# Mutating a minibinder against a peptidoglycan-recognition protein

The target was a peptidoglycan-recognition protein from Clupeocephala.

Target sequence: MLHVNMDKEDTRRSGYCPFERQEVNITSRSDWGAMDPRRKKEMSEPAKRVVIHHTAIRNCATAQDCMEQVIRIQKMHVRDRDFDDIGYSFLVGQNGMLYEGRGWGIVGAHSKGHNLDSVGIAFMGNFNDDVPTSAALSSVKRLLQDGVLQGFLISNYTILGHRDLASTECPGNKLYSEIQRLGSDRE

Starting binder sequence: MKLTIEEKRKLKRELAKEYYEKIKNTPIGEYLIKEFGLTPEEFDKYGKDGEFFAHMFDWEDER

The predicted pose of the binder on its target:
Amino acid sequence: MLHVNMDKEDTRRSGYCPFERQEVNITSRSDWGAMDPRRKKEMSEPAKRVVIHHTAIRNCATAQDCMEQVIRIQKMHVRDRDFDDIGYSFLVGQNGMLYEGRGWGIVGAHSKGHNLDSVGIAFMGNFNDDVPTSAALSSVKRLLQDGVLQGFLISNYTILGHRDLASTECPGNKLYSEIQRLGSDRE
Amino acid sequence: MKLTIEEKRKLKRELAKEYYEKIKNTPIGEYLIKEFGLTPEEFDKYGKDGEFFAHMFDWEDER
């Protein structure tokens, strides 16, 4: 029997009601086949900043292609860069599918000197040339709204591109010009 | 010496392009193609752009 009717993400115990927020569908680590992290460091406070990245490689627009890319990114970070886990908190494909990286509340490895109080979100693609889709932008906007509601992100968080913190072109010009829209309803 | 962030960014990208040219026809290049699941054409495109390798140098760990 497939347990397709079981919802292990039931939030009723916490006082959380799914009918009071927009739906945010995140492909879990188990669903994309993540390796277990070597170590995790929990954030002691809600994150104050959101740092937008790109992966600087071909984008993905199908569930299968995006899942394969997330798997490859984790392998490169862990095996070749000697990270404890995939460095990003979340990733998003051009089809709007979100992937759980380290997740909420865990310190990332995505921005030298700035990981302790930030969430790193990677758009899969090279956005010097690619244009971020409305599906990808909308999914991240909903993710951030949910992060504030869950208390993992402060309500007046700052949105930055990686280039604002380091000597990099990341997240690419065409994505960078759009990142402030991700928090437009906060004013 | 005081390079601006923009000047450092451009230098990193140019150095990344040079690195790509040195490794593209070596076992390192073959390894990277396999690691990222790229076609040789995609590898050439992203390597000549420079952002791919420049991006690789900016990731950090708490180590």

All structures and binding effects described here were predicted, and none was measured.

## The first helix and the C-terminal end

The first mutant put tyrosine in place of the binder's Arg13, a first-helix residue that formed a salt bridge with target Glu169. Against the target, it was predicted to perform on a par with the starting design, which was retained. Tyrosine still lay against Glu169 and hydrogen-bonded to its backbone, perhaps offsetting the lost charge pair.

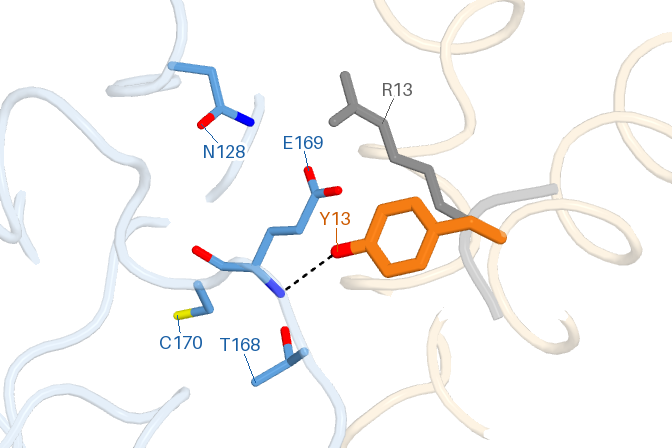
Tyrosine (orange) in place of Arg13 (gray), with target Asn128, Thr168, Glu169 and Cys170 in blue. The close-ups each come from a single predicted structure, whose polar contacts are dashed; some don't hold up in repeat predictions, and the text doesn't count them.

Next came leucine in place of Asp61, a tail residue with no steady target contact. This mutant was modelled to be as good a binder as the starting design and was not kept. Leucine reached target Phe83 and His110, but extra packing from the tail apparently added little.

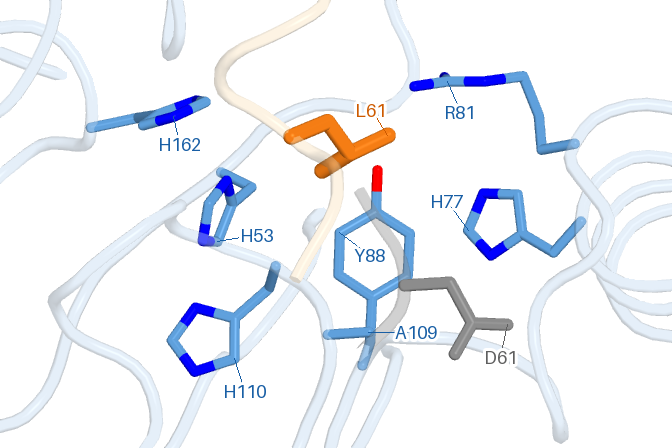
Leucine in place of Asp61, with target His77, Arg81, Ala109 and His110.

Glutamine in place of His55 changed a fourth-helix residue that hydrogen-bonded to the backbone of target His54 and rested against target His54, Thr55, Ala56 and Cys170. Owing to this mutation, the predicted complex strengthened, making it the best design so far. Glutamine kept the backbone bond and the Cys170 contact, while binder Asp49 gained a hydrogen bond to target Asn126 and binder Phe52 reached target Ala56. A flexible, neutral amide may have let these neighbours settle better than a rigid ring did.

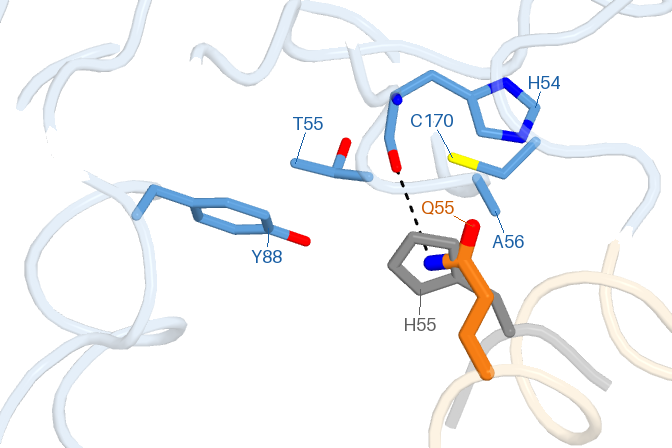
Glutamine in place of His55, with target His54, Thr55, Ala56 and Cys170.

## Polar contacts across the helices

The next mutant combined lysine in place of Tyr31, lysine in place of Ile33, aspartate in place of Glu51 and asparagine in place of Glu62. Tyr31, in the second helix, had hydrogen-bonded to target Asp80, while Ile33 and Glu62 had little or no contact. Glu51, in the fourth helix, had bonded to target His54, Asn128 and the Cys170 backbone, close to the like-charged target Glu169.

For the set, the computed binding verdict was favorable, and all four were carried forward. Asp51 kept the Asn128 bond, neither lysine made a steady contact, and Asn62 only grazed the target. The shorter acid may have eased repulsion from Glu169, although no mutation could be credited individually.

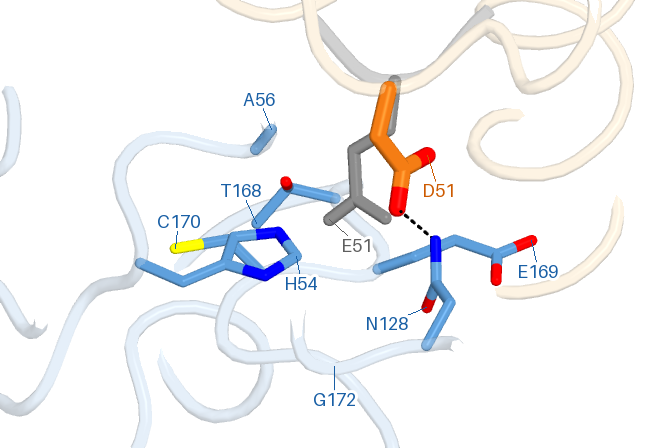
Aspartate in place of Glu51, with target His54, Asn128, Glu169 and Cys170.

Alanine in place of Lys12 shortened a first-helix side chain that only brushed target Ser167. Compared with the best design so far, this binder showed a predicted loss of affinity and was dropped. Alanine sat against Ser167, while binder Ile5 lost its contact there and new contacts appeared elsewhere. These mixed changes did not explain the loss.

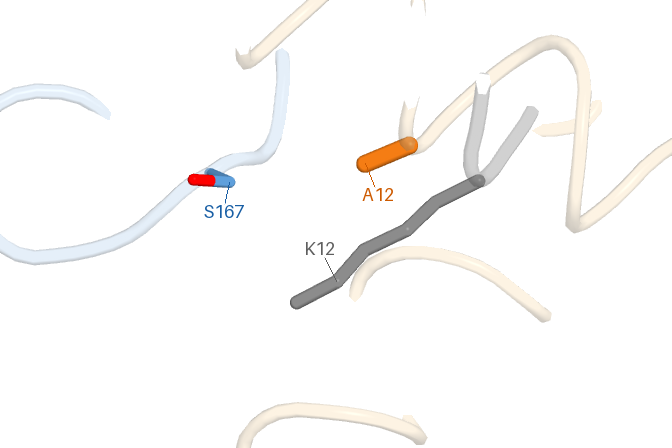
Alanine in place of Lys12, with target Ser167.

Tryptophan in place of Glu42 altered a third-helix residue that formed a salt bridge with target Arg58. Against the target, this form was predicted to perform far worse than the best design so far, so Glu42 stayed. Tryptophan merely skimmed target Ala56, Ile57 and Arg58, and the backbone of binder Gly37 lost its hydrogen bond to Arg58. The large neutral ring probably could not replace an acid as the arginine's partner.

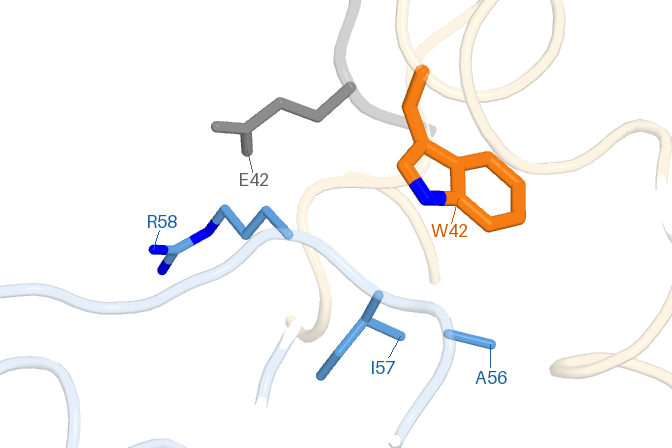
Tryptophan in place of Glu42, with target Ala56, Ile57 and Arg58.

Another mutant carried glutamine in place of each of Gly37, Asp49 and Arg63, plus methionine in place of Asp61. Besides the Gly37 bond to target Arg58, Asp49 had hydrogen-bonded to target Asn126 and Asn128, and Arg63 had formed a salt bridge with target Asp82. Asp61 had made only glancing contacts.

This variant was computed to be a far worse binder than the best design so far and was discarded. It could not be placed reliably on the target. Losing polar partners or a flexible loop glycine might have been responsible, but the effects could not be separated.

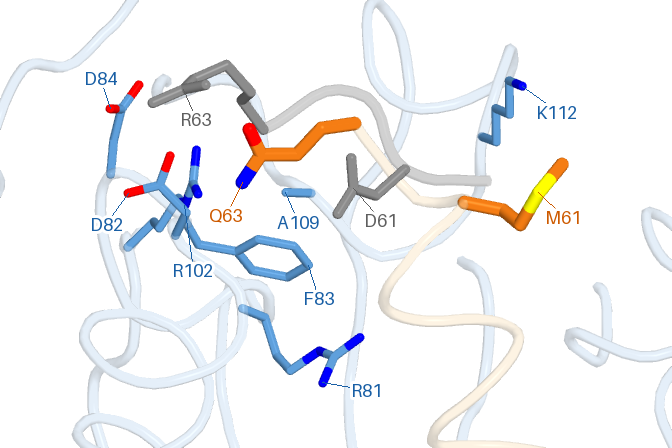
Glutamine in place of Arg63 and methionine in place of Asp61, with target Arg81, Asp82, Phe83 and Lys112.

## Packing around target Ser167, Arg72 and Ile57

Histidine in place of Ile5, glutamine in place of Arg9, and tryptophan in place of both Phe52 and Glu60 were tried together. Ile5 and Arg9 had leaned on the target loop around Ser167, Phe52 on target Ala56 and Ile57, and Glu60 on target Lys112. With these mutations the modelled complex weakened, and none was kept.

His5 hardly reached Ser167, Gln9 bonded to the backbone of target Thr168 but no longer touched target Glu169, Trp52 retained both partners, and Trp60 moved to target Arg81. A looser fit along the first helix was one possible cause.

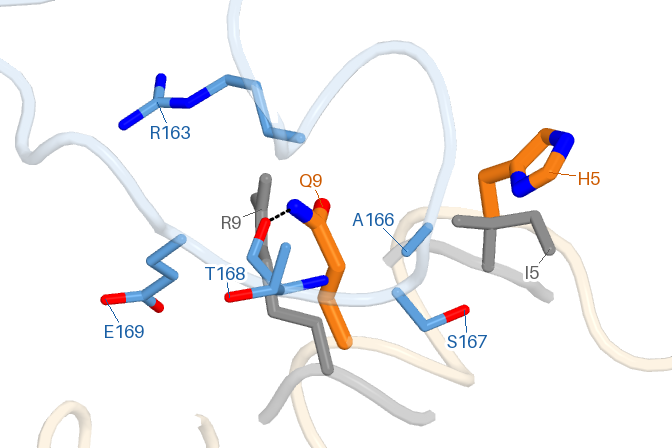
Glutamine in place of Arg9 and histidine in place of Ile5, with target Arg163, Ser167, Thr168 and Glu169.

Tryptophan in place of Glu35 changed a second-helix residue whose backbone bonded to target Arg72 and whose charge lay near target Asp80. Here the predicted binding verdict was unfavorable, and the mutant was set aside. Tryptophan lay against target Lys75, but the Arg72 bond disappeared. Removing a like-charge pairing was not enough, perhaps because an acid suited this otherwise basic stretch of target helix.

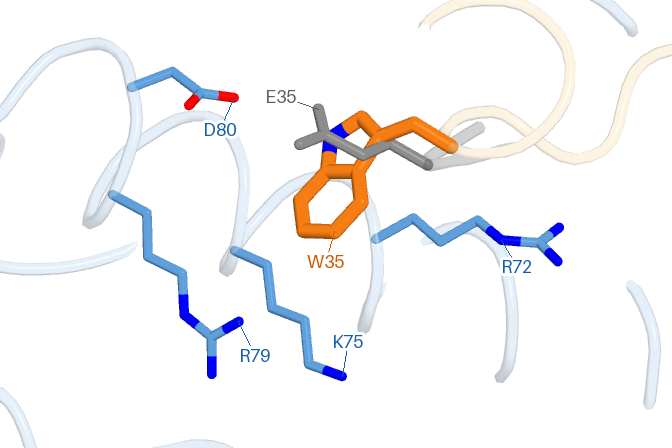
Tryptophan in place of Glu35, with target Arg72, Lys75, Arg79 and Asp80.

The following mutant had tyrosine in place of both Arg9 and Phe52, leucine in place of Glu35, and arginine in place of Lys45. Arg9 had touched target Ser167 through Glu169, Phe52 target Ala56 and Ile57, and Glu35 target Arg72, while Lys45 had grazed target Asp129. Relative to the best design so far, it showed a large loss of predicted affinity and was dropped. No dependable bound structure emerged, leaving the cause unresolved.

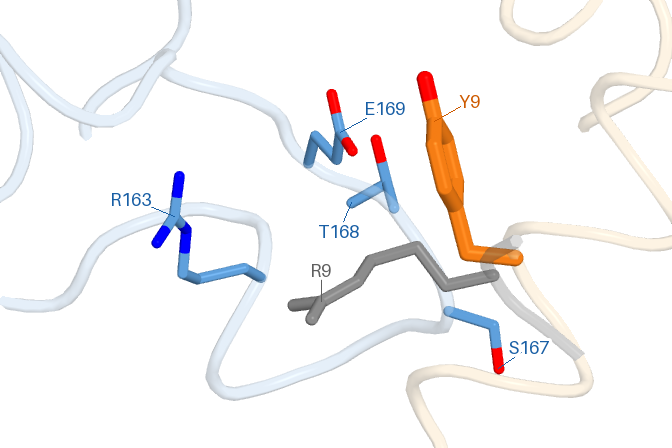
Tyrosine in place of Arg9, with target Arg163, Ser167, Thr168 and Glu169.

## The target stretch from His54 to Arg58

Aspartate in place of Tyr46 exchanged a third-helix ring that rested on target Ile57, Arg58 and Asn126. Against the target, this form was computed to perform far worse than the best design so far, so tyrosine stayed. Its binding position was uncertain, but a short, charged side chain would plausibly be a poor cover for the hydrophobic Ile57.

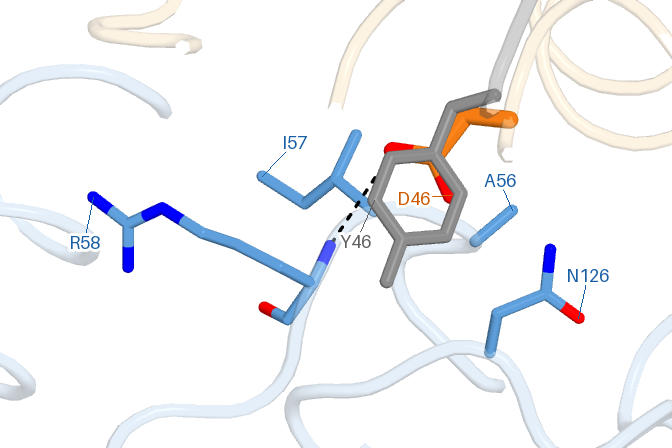
Aspartate in place of Tyr46, with target Ala56, Ile57, Arg58 and Asn126.

Histidine in place of Gln55 restored the starting residue. Glutamine had bonded to the backbone of target His54, touched target Cys170 and, through its own backbone, bonded to target Arg81. The revertant was predicted to be a far worse binder than the best design so far and was not kept.

Histidine preserved the His54 and Cys170 contacts, but the Arg81 bond went, as did the bond from binder Asp49 to target Asn128. In both comparisons Asp49 was better connected alongside glutamine, suggesting that position 55 influenced how its neighbours sat.

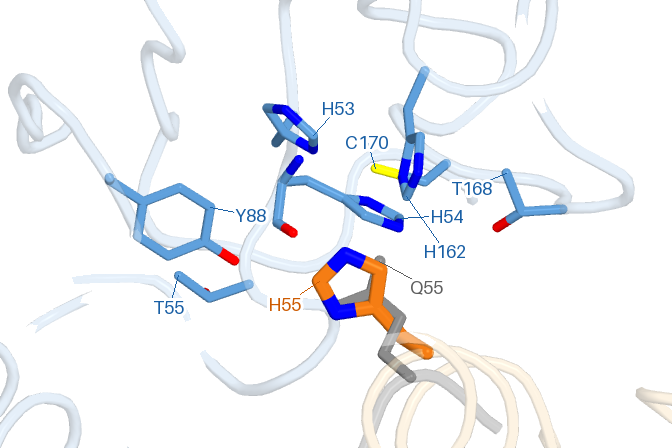
Histidine in place of Gln55, with target His54, Thr55, His162 and Cys170.

Glutamine in place of Phe52 changed the fourth-helix ring lying on target Ala56 and Ile57. Owing to this mutation, the predicted complex weakened greatly, and phenylalanine was retained. There was no trustworthy arrangement to inspect, but a polar amide was probably a poor match for those nonpolar side chains.

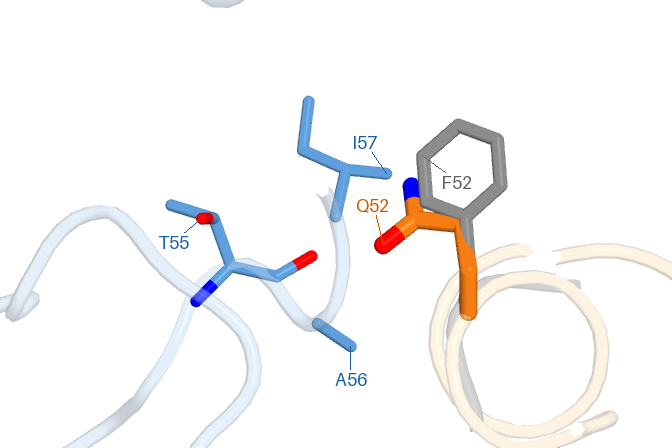
Glutamine in place of Phe52, with target Thr55, Ala56 and Ile57.

## The second and fourth helices

Leucine in place of Phe36 altered a second-helix residue touching target Ile57 and Met76. For this mutation, the modelled binding verdict was favorable, and the mutant became the best design so far. Leucine kept only Met76, while binder Lys31 gained a salt bridge with target Asp80 and binder Glu35 also reached Met76. The smaller hydrophobic side chain may have let the binder and target helices fit together more comfortably.

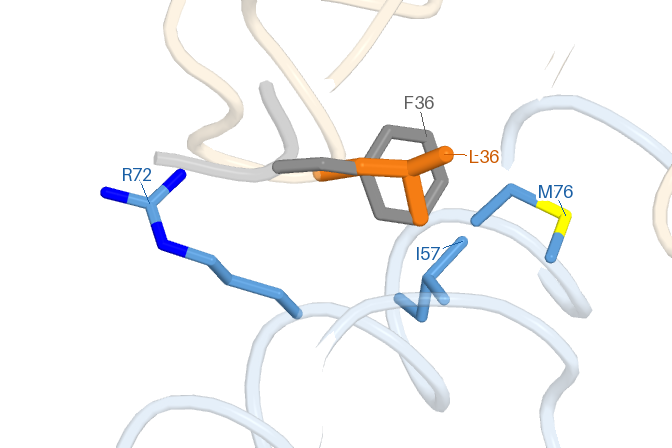
Leucine in place of Phe36, with target Ile57, Arg72 and Met76.

Aspartate in place of Glu35 shortened an acid that by then touched target Lys75 and Met76, with its backbone still bonded to target Arg72. Compared with the best design so far, this binder showed a predicted gain in affinity, and the mutation was kept.

Aspartate gave up the Arg72 bond and formed a salt bridge with target Arg79, despite staying near target Asp80. Binder Lys31 bonded to the Arg79 backbone, and binder Leu32 settled onto Met76 and Asp80. Unlike tryptophan, aspartate kept the charge and reduced the bulk, possibly letting the helices draw closer.

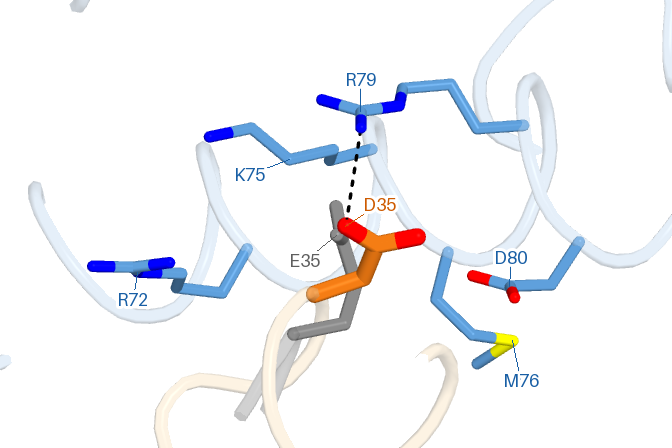
Aspartate in place of Glu35, with target Lys75, Met76, Arg79 and Asp80.

Arginine in place of Lys8, glutamate in place of both Asp35 and Asp51, and aspartate in place of Gln55 came together. Lys8 had brushed target Ser167, Asp35 had paired with target Arg79, Asp51 had bonded to target His54, and Gln55 to the backbone of target His54 and Thr55. Against the target, this form was predicted to perform far worse than the best design so far and was discarded.

Arg8 remained peripheral. Glu35 kept the Arg79 salt bridge, so that pairing was not unique to aspartate, but binder Leu32 lost target Met76. Glu51 gained hydrogen bonds while bringing its charge near target Glu169, and Asp55 switched its bonds to target His162 and Thr168. Charge repulsion and lost backbone bonds may have outweighed the new contacts, though no single cause was isolated.

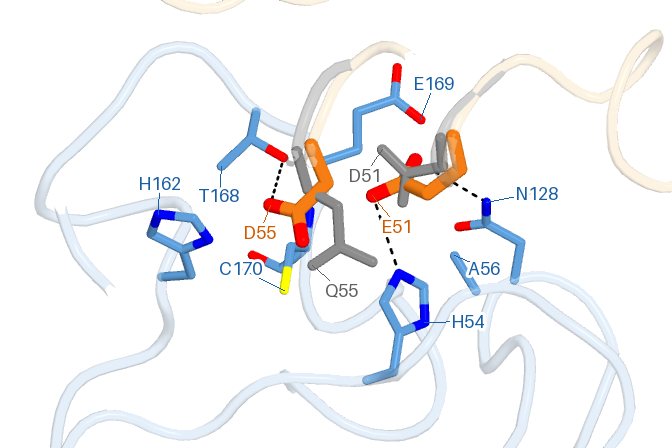
Glutamate in place of Asp51 and aspartate in place of Gln55, with target His54, His162, Thr168 and Glu169.

## The whole interface

The best design overall carried Lys31, Lys33, Asp35, Leu36, Asp51, Gln55 and Asn62. It was predicted to bind far better than the starting design, with a confidently modelled interface.

Final binder sequence: MKLTIEEKRKLKRELAKEYYEKIKNTPIGEKLKKDLGLTPEEFDKYGKDGDFFAQMFDWEDNR

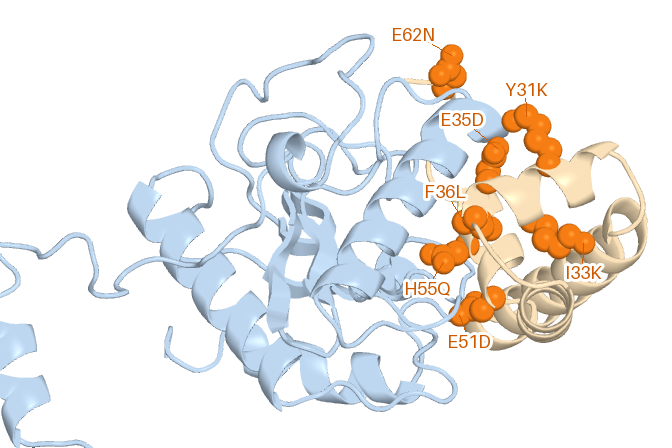
The final complex, with the target pale blue, the binder pale orange and side chains that differ from the start as orange spheres.

The predictions favored a binder that covered target Ile57 with the aromatic rings of Tyr46 and Phe52 and offered target Arg58 an acid at position 42. Facing the target helix from Lys75 to Asp80, they favored a short acid at 35 and a modest hydrophobic residue at 36. Beside the backbone of target His54, they preferred glutamine to histidine at 55. Lysine beat alanine at 12, while the support for aspartate at 51 and arginine at 9 came only from combined mutations. Positions 13 and 61 each tolerated the one substitution tried alone.

The predictions argued against trading the rings at 46 and 52 for smaller polar side chains, against tryptophan at 35 or 42 and, less certainly, against crowding negative charge near target Glu169.